# Interface edits in a minibinder against a cyanobacterial DUF4160 protein

Target, a DUF4160 domain-containing protein from Cyanobacteriota: MKVLEDLKKNLFVYIYTNDHIPCHVHVFKGRKNDTNQKEVKINIGSEEERPSVVVANPNMKNKDIIDALKLVAANQEMLLRKWQEIHGIQELGD

Starting minibinder, 64 residues: SSKLEKFKKLFYKYLPKEDAELFVELLKDTGISPGNYKFAFETIVQQNPDKKEEIEKEFKKILS

Predicted complex (target, then binder):
């Protein structure tokens, strides 16, 4: 499910129903169906932990990864709420 | 000086100006955290693979 976008930077943020903790998002630069998807997985963090990179596809540039980290950091509380809405009540920490 | 100024000097030492500025902006805007400086460390080592031990020592010194 797409939960956030930044059209100026061509970034699209998804939370998948089958994903597991730690709470994370998938951020894409541009189209998803390219042979070499530009994707970075980012742990959302928590009230006391900043977002962090889990893994980035090799063709995703450092500028786009850094823009994704900033976007997730700026929207951390909303993304954590969306995670809970999509996966129901989390048994870890809540 | 602050840890941010120490990281800034380190980034400019090992990265092109444009990349160094991106990582400084990241730490400034989102804070100095393990996820952020590990990402910076891996990027610097990737561009300077023969200097990994020197770079690791400098990171540890800043993080003390």
């Amino acid at each position: 499910m797409k939960v956030l976008e930044d059209l100026k930077k061509n970034l699209f943020v998804y939370i998948y129903t089958n994903d597991h903790i730690p709470c994370h998002v998938h951020v894409f630069k541009g189209r998803k169906n390219d042979t070499n998807q530009k994707e970075v997985k980012i742990n959302i963090g928590s009230e006391e932990e900043r977002p962090s990179v889990v893994v980035a596809n090799p063709n995703m540039k450092n500028k786009d990864i850094i823009d994704a980290l900033k976007l997730v950091a700026a929207n951390q509380e909303m993304l954590l709420r969306k995670w809970q809405e999509i996966h129901g009540i989390q048994e870890l920490g809540d | 000086s602050s840890k941010l100024e120490k990281f800034k000097k380190l980034f400019y030492k090992y990265l092109p100006k444009e990349d160094a500025e991106l990582f400084v902006e990241l730490l400034k805007d989102t804070g100095i955290s393990p996820g952020n400086y590990k990402f910076a460390f891996e990027t610097i080592v990737q561009q300077n693979p023969d200097k990994k031990e020197e770079i690791e020592k400098e990171f540890k010194k800043i993080l003390s």

The site centred on a target helix whose hydrophobic face (Ile65, Ile66, Leu69, Ala73) was bordered by Lys63, Lys70 and a loop carrying Arg50. Binder helices 2 and 3 covered this face, and the loop between them touched target Arg50. All structures and effects described here were predicted, and none rests on a binding measurement. Each mutant was made from the best design so far, called the template.

## Mutant 1

With Lys9 to Ala, Leu26 to Met and Lys60 to Glu, the mutant ranked about level with the starting design, which remained the template. Met26, in helix 2, covered target Ile66 and Leu69 as leucine had, suggesting that either hydrophobic side chain fitted. Binder positions 9 and 60 made no lasting target contact.

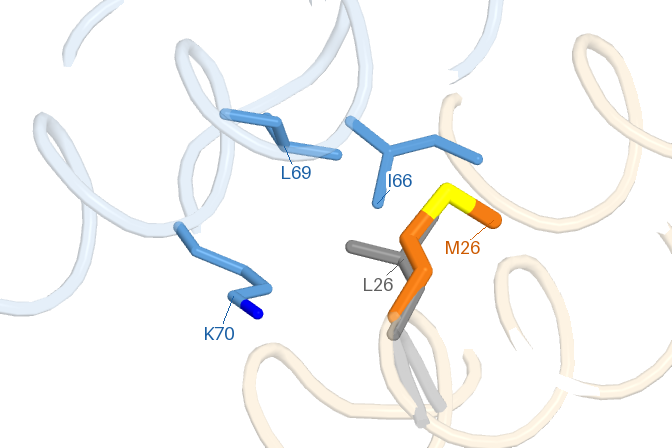
Leu26 to Met beside target Ile66, Leu69 and Lys70, with the old side chain gray, the new one orange and target residues blue. These views use one predicted model apiece and draw its polar contacts as dashes; a bond that most other predictions lack is treated as absent in the text.

## Mutant 2

Asp29 to Glu with Ser33 to Met came out behind in the prediction. Asp29 had formed a salt bridge with target Lys70, and loop residue Ser33 had touched target Arg50. The mutant could not be placed reliably, so contacts offered no explanation.

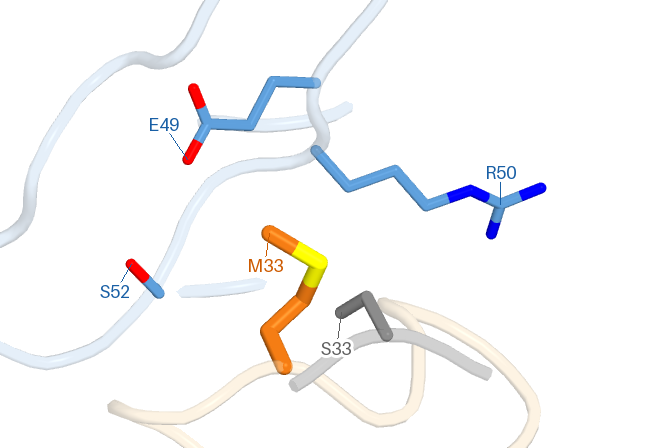
Ser33 to Met near target Glu49, Arg50 and Ser52.

## Mutant 3

Leu22 to Tyr and Thr43 to Gln together ranked lower. Leu22, in helix 2, had rested on target Lys63, while Thr43, in helix 3, had grazed target Asn62. The larger replacements may have crowded this edge, but their placement was uncertain.

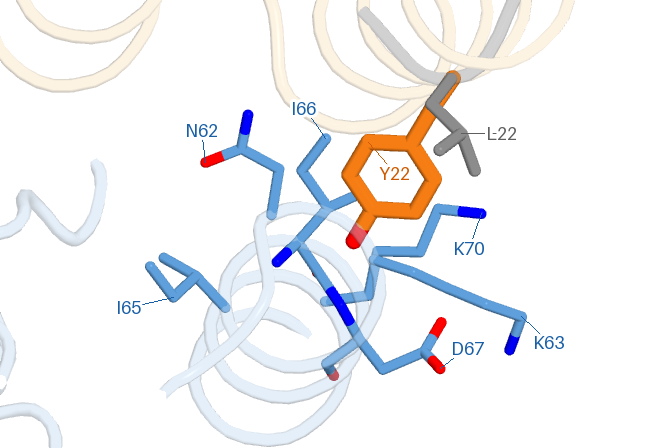
Leu22 to Tyr, overlaid on the template's pose, near target Asn62, Lys63 and Ile66.

## Mutant 4

The prediction put Thr30 to Arg with Asn36 to Leu behind the template. Thr30 had lain against target Lys70 and Ala73, with a backbone hydrogen bond to target Arg50. No dependable complex emerged, though a long, positive arginine plausibly suited these basic surroundings poorly.

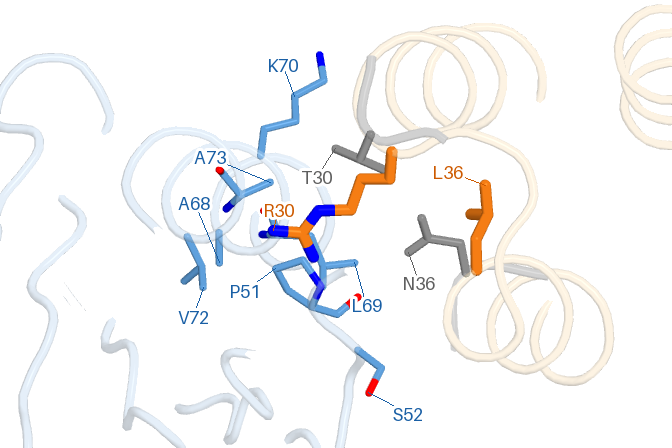
Thr30 to Arg and Asn36 to Leu, overlaid on the template's pose, near target Pro51, Leu69, Lys70 and Ala73.

## Mutant 5

Asp29 to Glu with Thr30 to Val ranked higher and became the template. Glu29 kept the salt bridge to target Lys70. Valine, shaped like threonine but with a methyl for its hydroxyl, reached target Pro51 and Leu69 as well as Lys70 and Ala73, probably a better match for this nonpolar hollow. Binder Asn36 gained a hydrogen bond to the target's Pro51 backbone, while Ser33 lost contact with target Arg50.

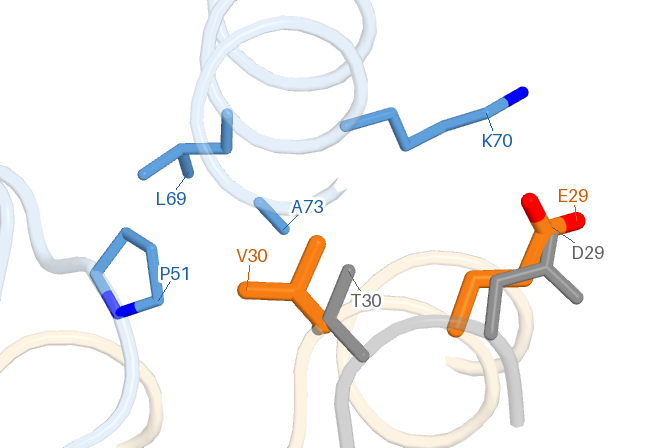
Thr30 to Val and Asp29 to Glu against target Pro51, Leu69, Lys70 and Ala73.

## Mutant 6

Combining Val30 to Trp with Gly31 to Glu lowered the ranking. Tryptophan kept valine's partners and added target Arg50, which position 31 still only brushed. However, binder Leu26 lost its packing against target Ile66, as did Glu25 against target Lys70, suggesting that the bulky ring displaced helix 2.

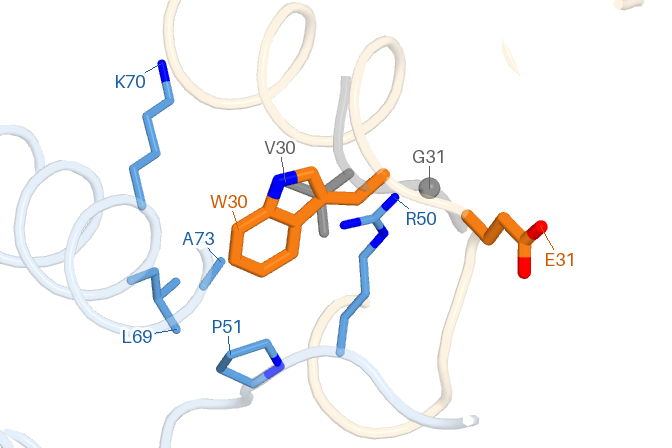
Val30 to Trp and Gly31 to Glu near target Arg50, Pro51 and Leu69, with the template overlaid on the new pose.

## Mutant 7

Leu26 to Lys with Asn36 to Leu came out far behind in the prediction, and its binding mode was unresolved. Lysine would have put a charge against hydrophobic target Ile66 and Leu69, and a leucine side chain could not replace Asn36's hydrogen bond to target Pro51. Either could have contributed.

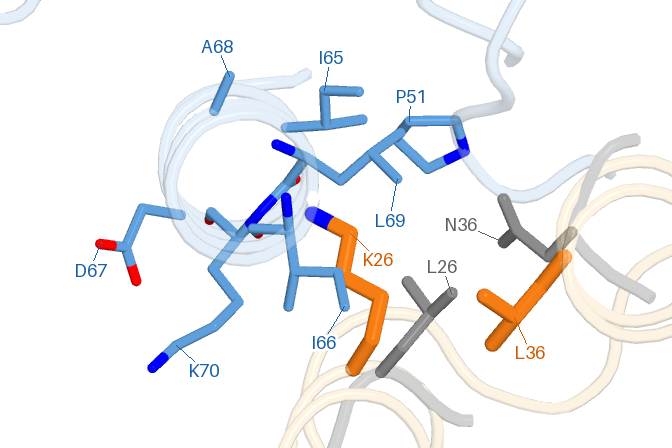
Leu26 to Lys and Asn36 to Leu, overlaid on the template's pose, near target Pro51, Ile66 and Leu69.

## Mutant 8

Lys17 to Pro, Glu25 to Asp and Gly35 to Tyr came out ahead in the prediction and were carried forward. The shorter Asp25 kept the salt bridge to target Lys70 without the packing. Tyr35 lay against target Ser52, which glycine had scarcely reached, although Asn36 lost its hydrogen bond to target Pro51. Pro17, away from the interface, may have steadied the start of helix 2.

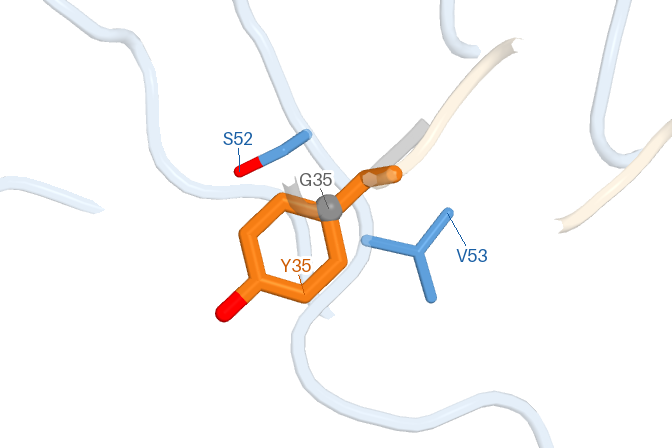
Gly35 to Tyr beside target Ser52 and Val53.

## Mutant 9

A far lower ranking followed Leu22 to Ile with Glu29 to Gln. No trustworthy pose was obtained. Neutral glutamine could not preserve Glu29's salt bridge to target Lys70, and β-branched isoleucine may have fitted the helix less well beside target Lys63.

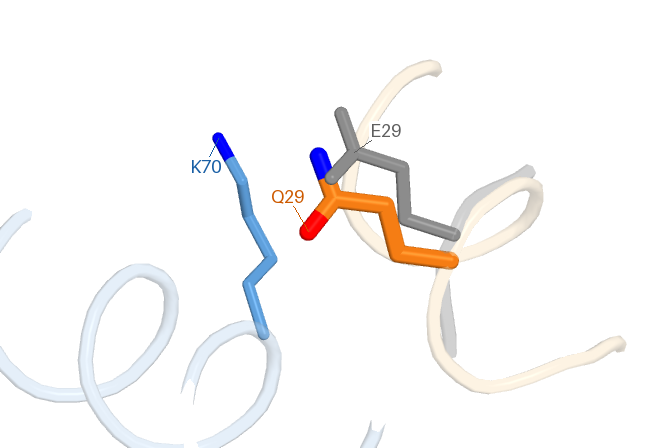
Glu29 to Gln, overlaid on the template's pose, beside target Lys70.

## Mutant 10

Leu22 to Trp with Gly31 to Gln ranked far lower, and the complex was again uncertain. A large ring may have been awkward against target Lys63, or the binder loop near target Arg50 may have needed glycine's flexibility.

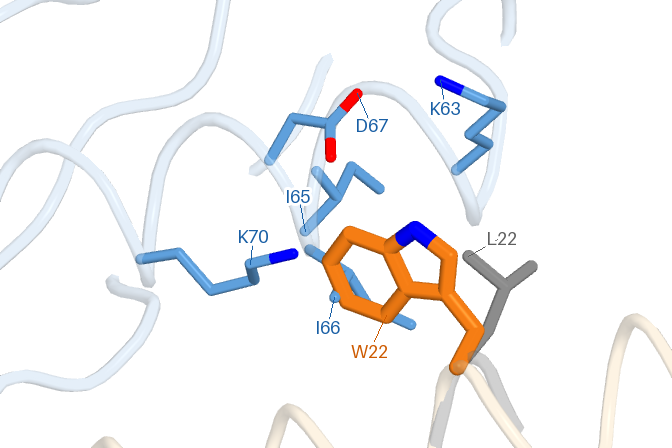
Leu22 to Trp, overlaid on the template's pose, near target Lys63, Ile66 and Asp67.

## Mutant 11

Ser33 to Met with Tyr35 to Gly ranked higher, giving a new template. Where serine had touched only target Arg50, the long methionine spread across target Glu49, Arg50 and Ser52. Gly35 gave up tyrosine's packing, but Asn36 now met target Ser52 and regained its hydrogen bond to target Pro51, while Phe23 reached target Asn62. Met33 had also appeared in the lower-ranking mutant 2, so any benefit probably depended on its neighbours.

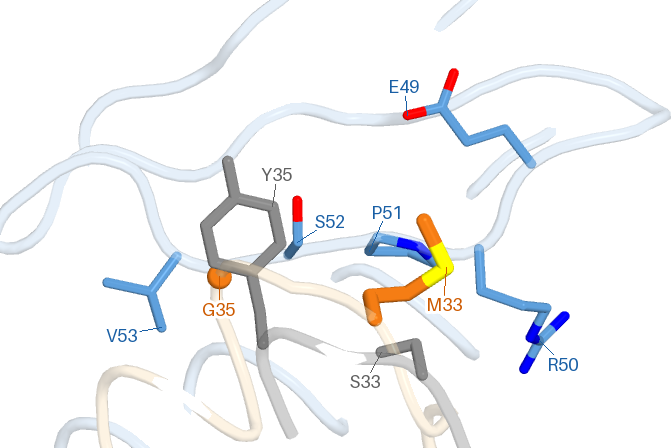
Ser33 to Met and Tyr35 to Gly along target Glu49 through Val53.

## Mutant 12

The prediction placed Leu22 to Asp with Leu26 to Met ahead, and both edits were kept. Asp22 still lay against target Lys63 and Met26 against target Ile66 and Leu69, while Asn36 added contact with that leucine. Since mutant 1, which carried Met26, had ranked level, an acid near the lysine was a plausible contributor, although no salt bridge appeared.

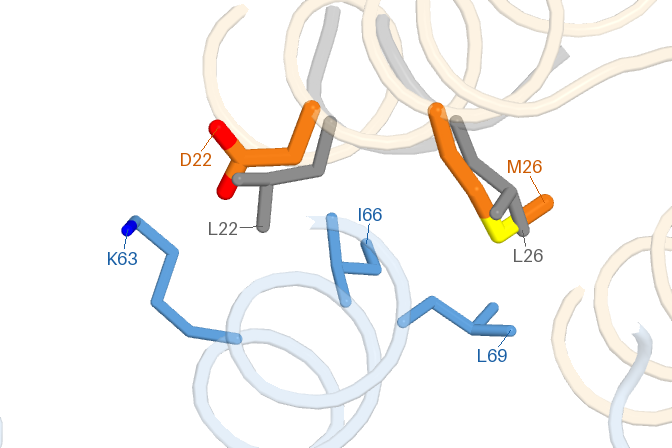
Leu26 to Met and Leu22 to Asp against target Lys63, Ile66 and Leu69.

## Mutant 13

Phe23 to Tyr with Phe39 to Ile fell far behind in the prediction. Phe39, in helix 3, had spanned target Val53, Asn62, Ile65 and Ile66, but its smaller replacement lost both isoleucines. Tyr23 stayed on target Ile66 and, like binder Thr43, gained a hydrogen bond to target Asn62. These polar gains apparently could not offset the lost hydrophobic packing.

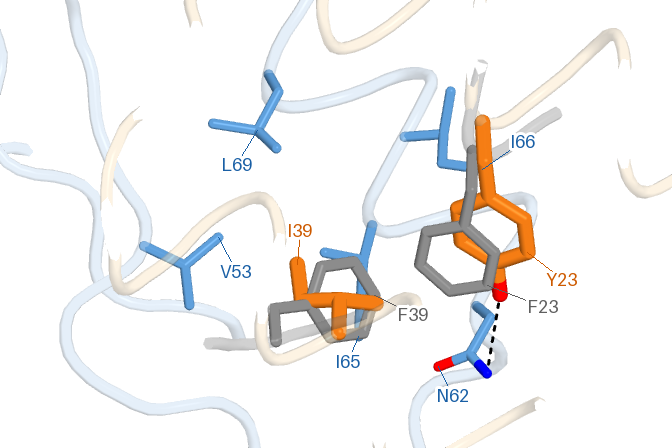
Phe39 to Ile and Phe23 to Tyr among target Val53, Asn62, Ile65 and Ile66.

## Mutant 14

With Asp25 to Gly, Tyr37 to Ile and Thr43 to Ala, the mutant ranked higher and replaced the template. Asp25 had by then only grazed target Lys70, and glycine did likewise. Position 43 stayed marginal to target Asn62, and position 37 had no steady target partner. The contacts did not explain the gain.

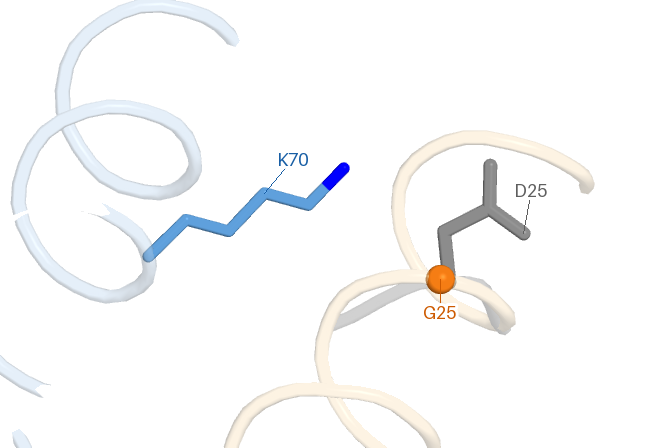
Asp25 to Gly near target Lys70.

## Mutant 15

Asp22 to Asn, Val30 to Leu and Phe39 to Met together ranked far lower. Leu30 kept only target Leu69 of valine's partners, Met39 lost target Val53 and Asn62, and Met33 came away from target Arg50 and Ser52. Asn22 stayed peripheral but lacked the charge. The losses suggested that shape mattered at positions 30 and 39 as well as hydrophobicity.

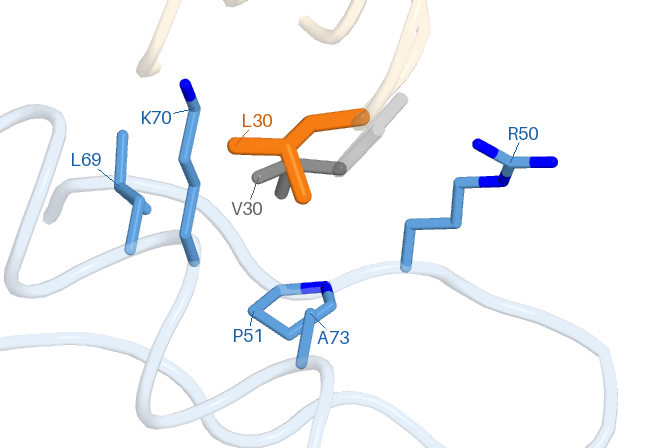
Val30 to Leu near target Arg50, Pro51, Leu69, Lys70 and Ala73.

## Mutant 16

The mutant carrying Met26 to Gln, Phe39 to Leu and Ala43 to Pro came out far behind in the prediction. Polar Gln26 left target Leu69 and hardly reached target Ile66. Leu39 made a backbone hydrogen bond to target Asn62 but packed only against target Ile65, and binder Phe23 lost its packing. Proline may also have distorted helix 3.

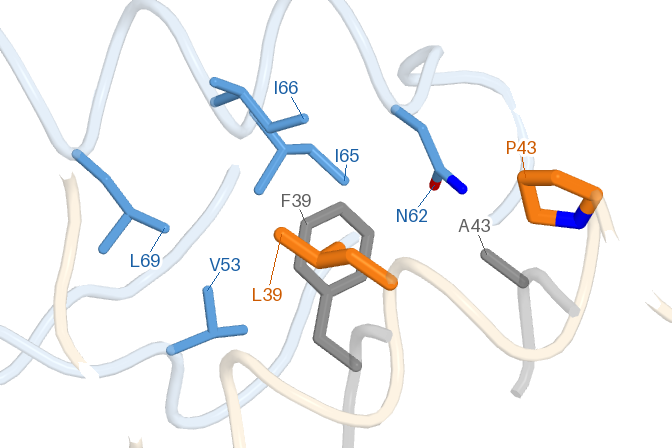
Phe39 to Leu and Ala43 to Pro near target Val53, Asn62, Ile65 and Ile66.

## Mutant 17

Asp22 to Tyr with Met26 to Ile ranked far lower. Tyr22 lay more fully against target Lys63 and Ile66, and Ile26 added target Lys70 to methionine's partners. Meanwhile, packing was lost between Phe23 and target Asn62, and between Glu29 and target Lys70. Disturbed neighbours or the missing negative charge may have outweighed the added contact.

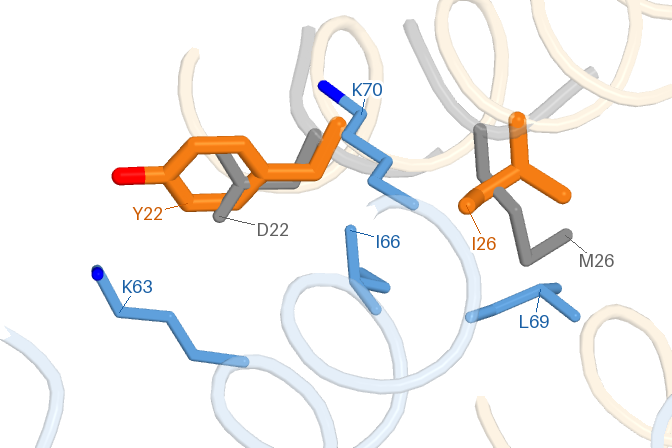
Met26 to Ile and Asp22 to Tyr against target Lys63, Ile66, Leu69 and Lys70.

## Mutant 18

The prediction left Asp22 to Val, Phe23 to Met and Glu29 to Leu far behind. Leu29 touched target Lys70 and Ala73 but could form no salt bridge. Val22 settled against target Ile66 as Met23 largely withdrew from it, and Val30 lost target Arg50, Pro51 and Lys70. Removing acids from beside the target's lysines probably contributed.

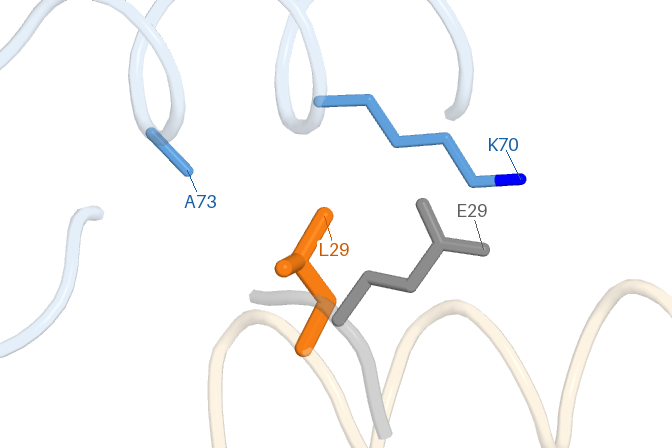
Glu29 to Leu beside target Lys70 and Ala73.

## The final design and what the target favored

Mutant 14 was the best overall and ranked far higher than the start, with a confidently predicted interface. It carried Pro17, Asp22, Gly25, Met26, Glu29, Val30, Met33, Ile37 and Ala43.

Final sequence: SSKLEKFKKLFYKYLPPEDAEDFVGMLKEVGIMPGNIKFAFEAIVQQNPDKKEEIEKEFKKILS

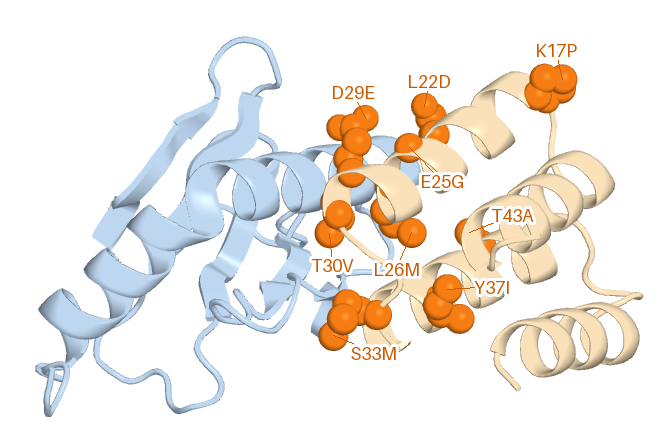
The final complex, with the target pale blue, the binder pale orange and side chains that differ from the start as orange spheres.

Because edits always came in groups, preferences at single positions remained inferences. The predictions favored hydrophobic cover over target Ile65, Ile66 and Leu69, supplied by binder Phe23, Phe39 and methionine or leucine at position 26. A compact Val30 suited the hollow between target Pro51 and Ala73. Around this core, they favored acids near the lysines, with Glu29 bridging to target Lys70 and Asp22 near target Lys63. Binder Met33 lay along target Glu49, Arg50 and Ser52, and Asn36 hydrogen-bonded to the target backbone at Pro51 and Val53.

The predictions disfavored binders with aromatic or β-branched residues at 22, polar or β-branched residues at 26, a neutral residue at 29, side chains larger than valine at 30, leucine at 36, or a replacement for Phe23, Gly31 or Phe39.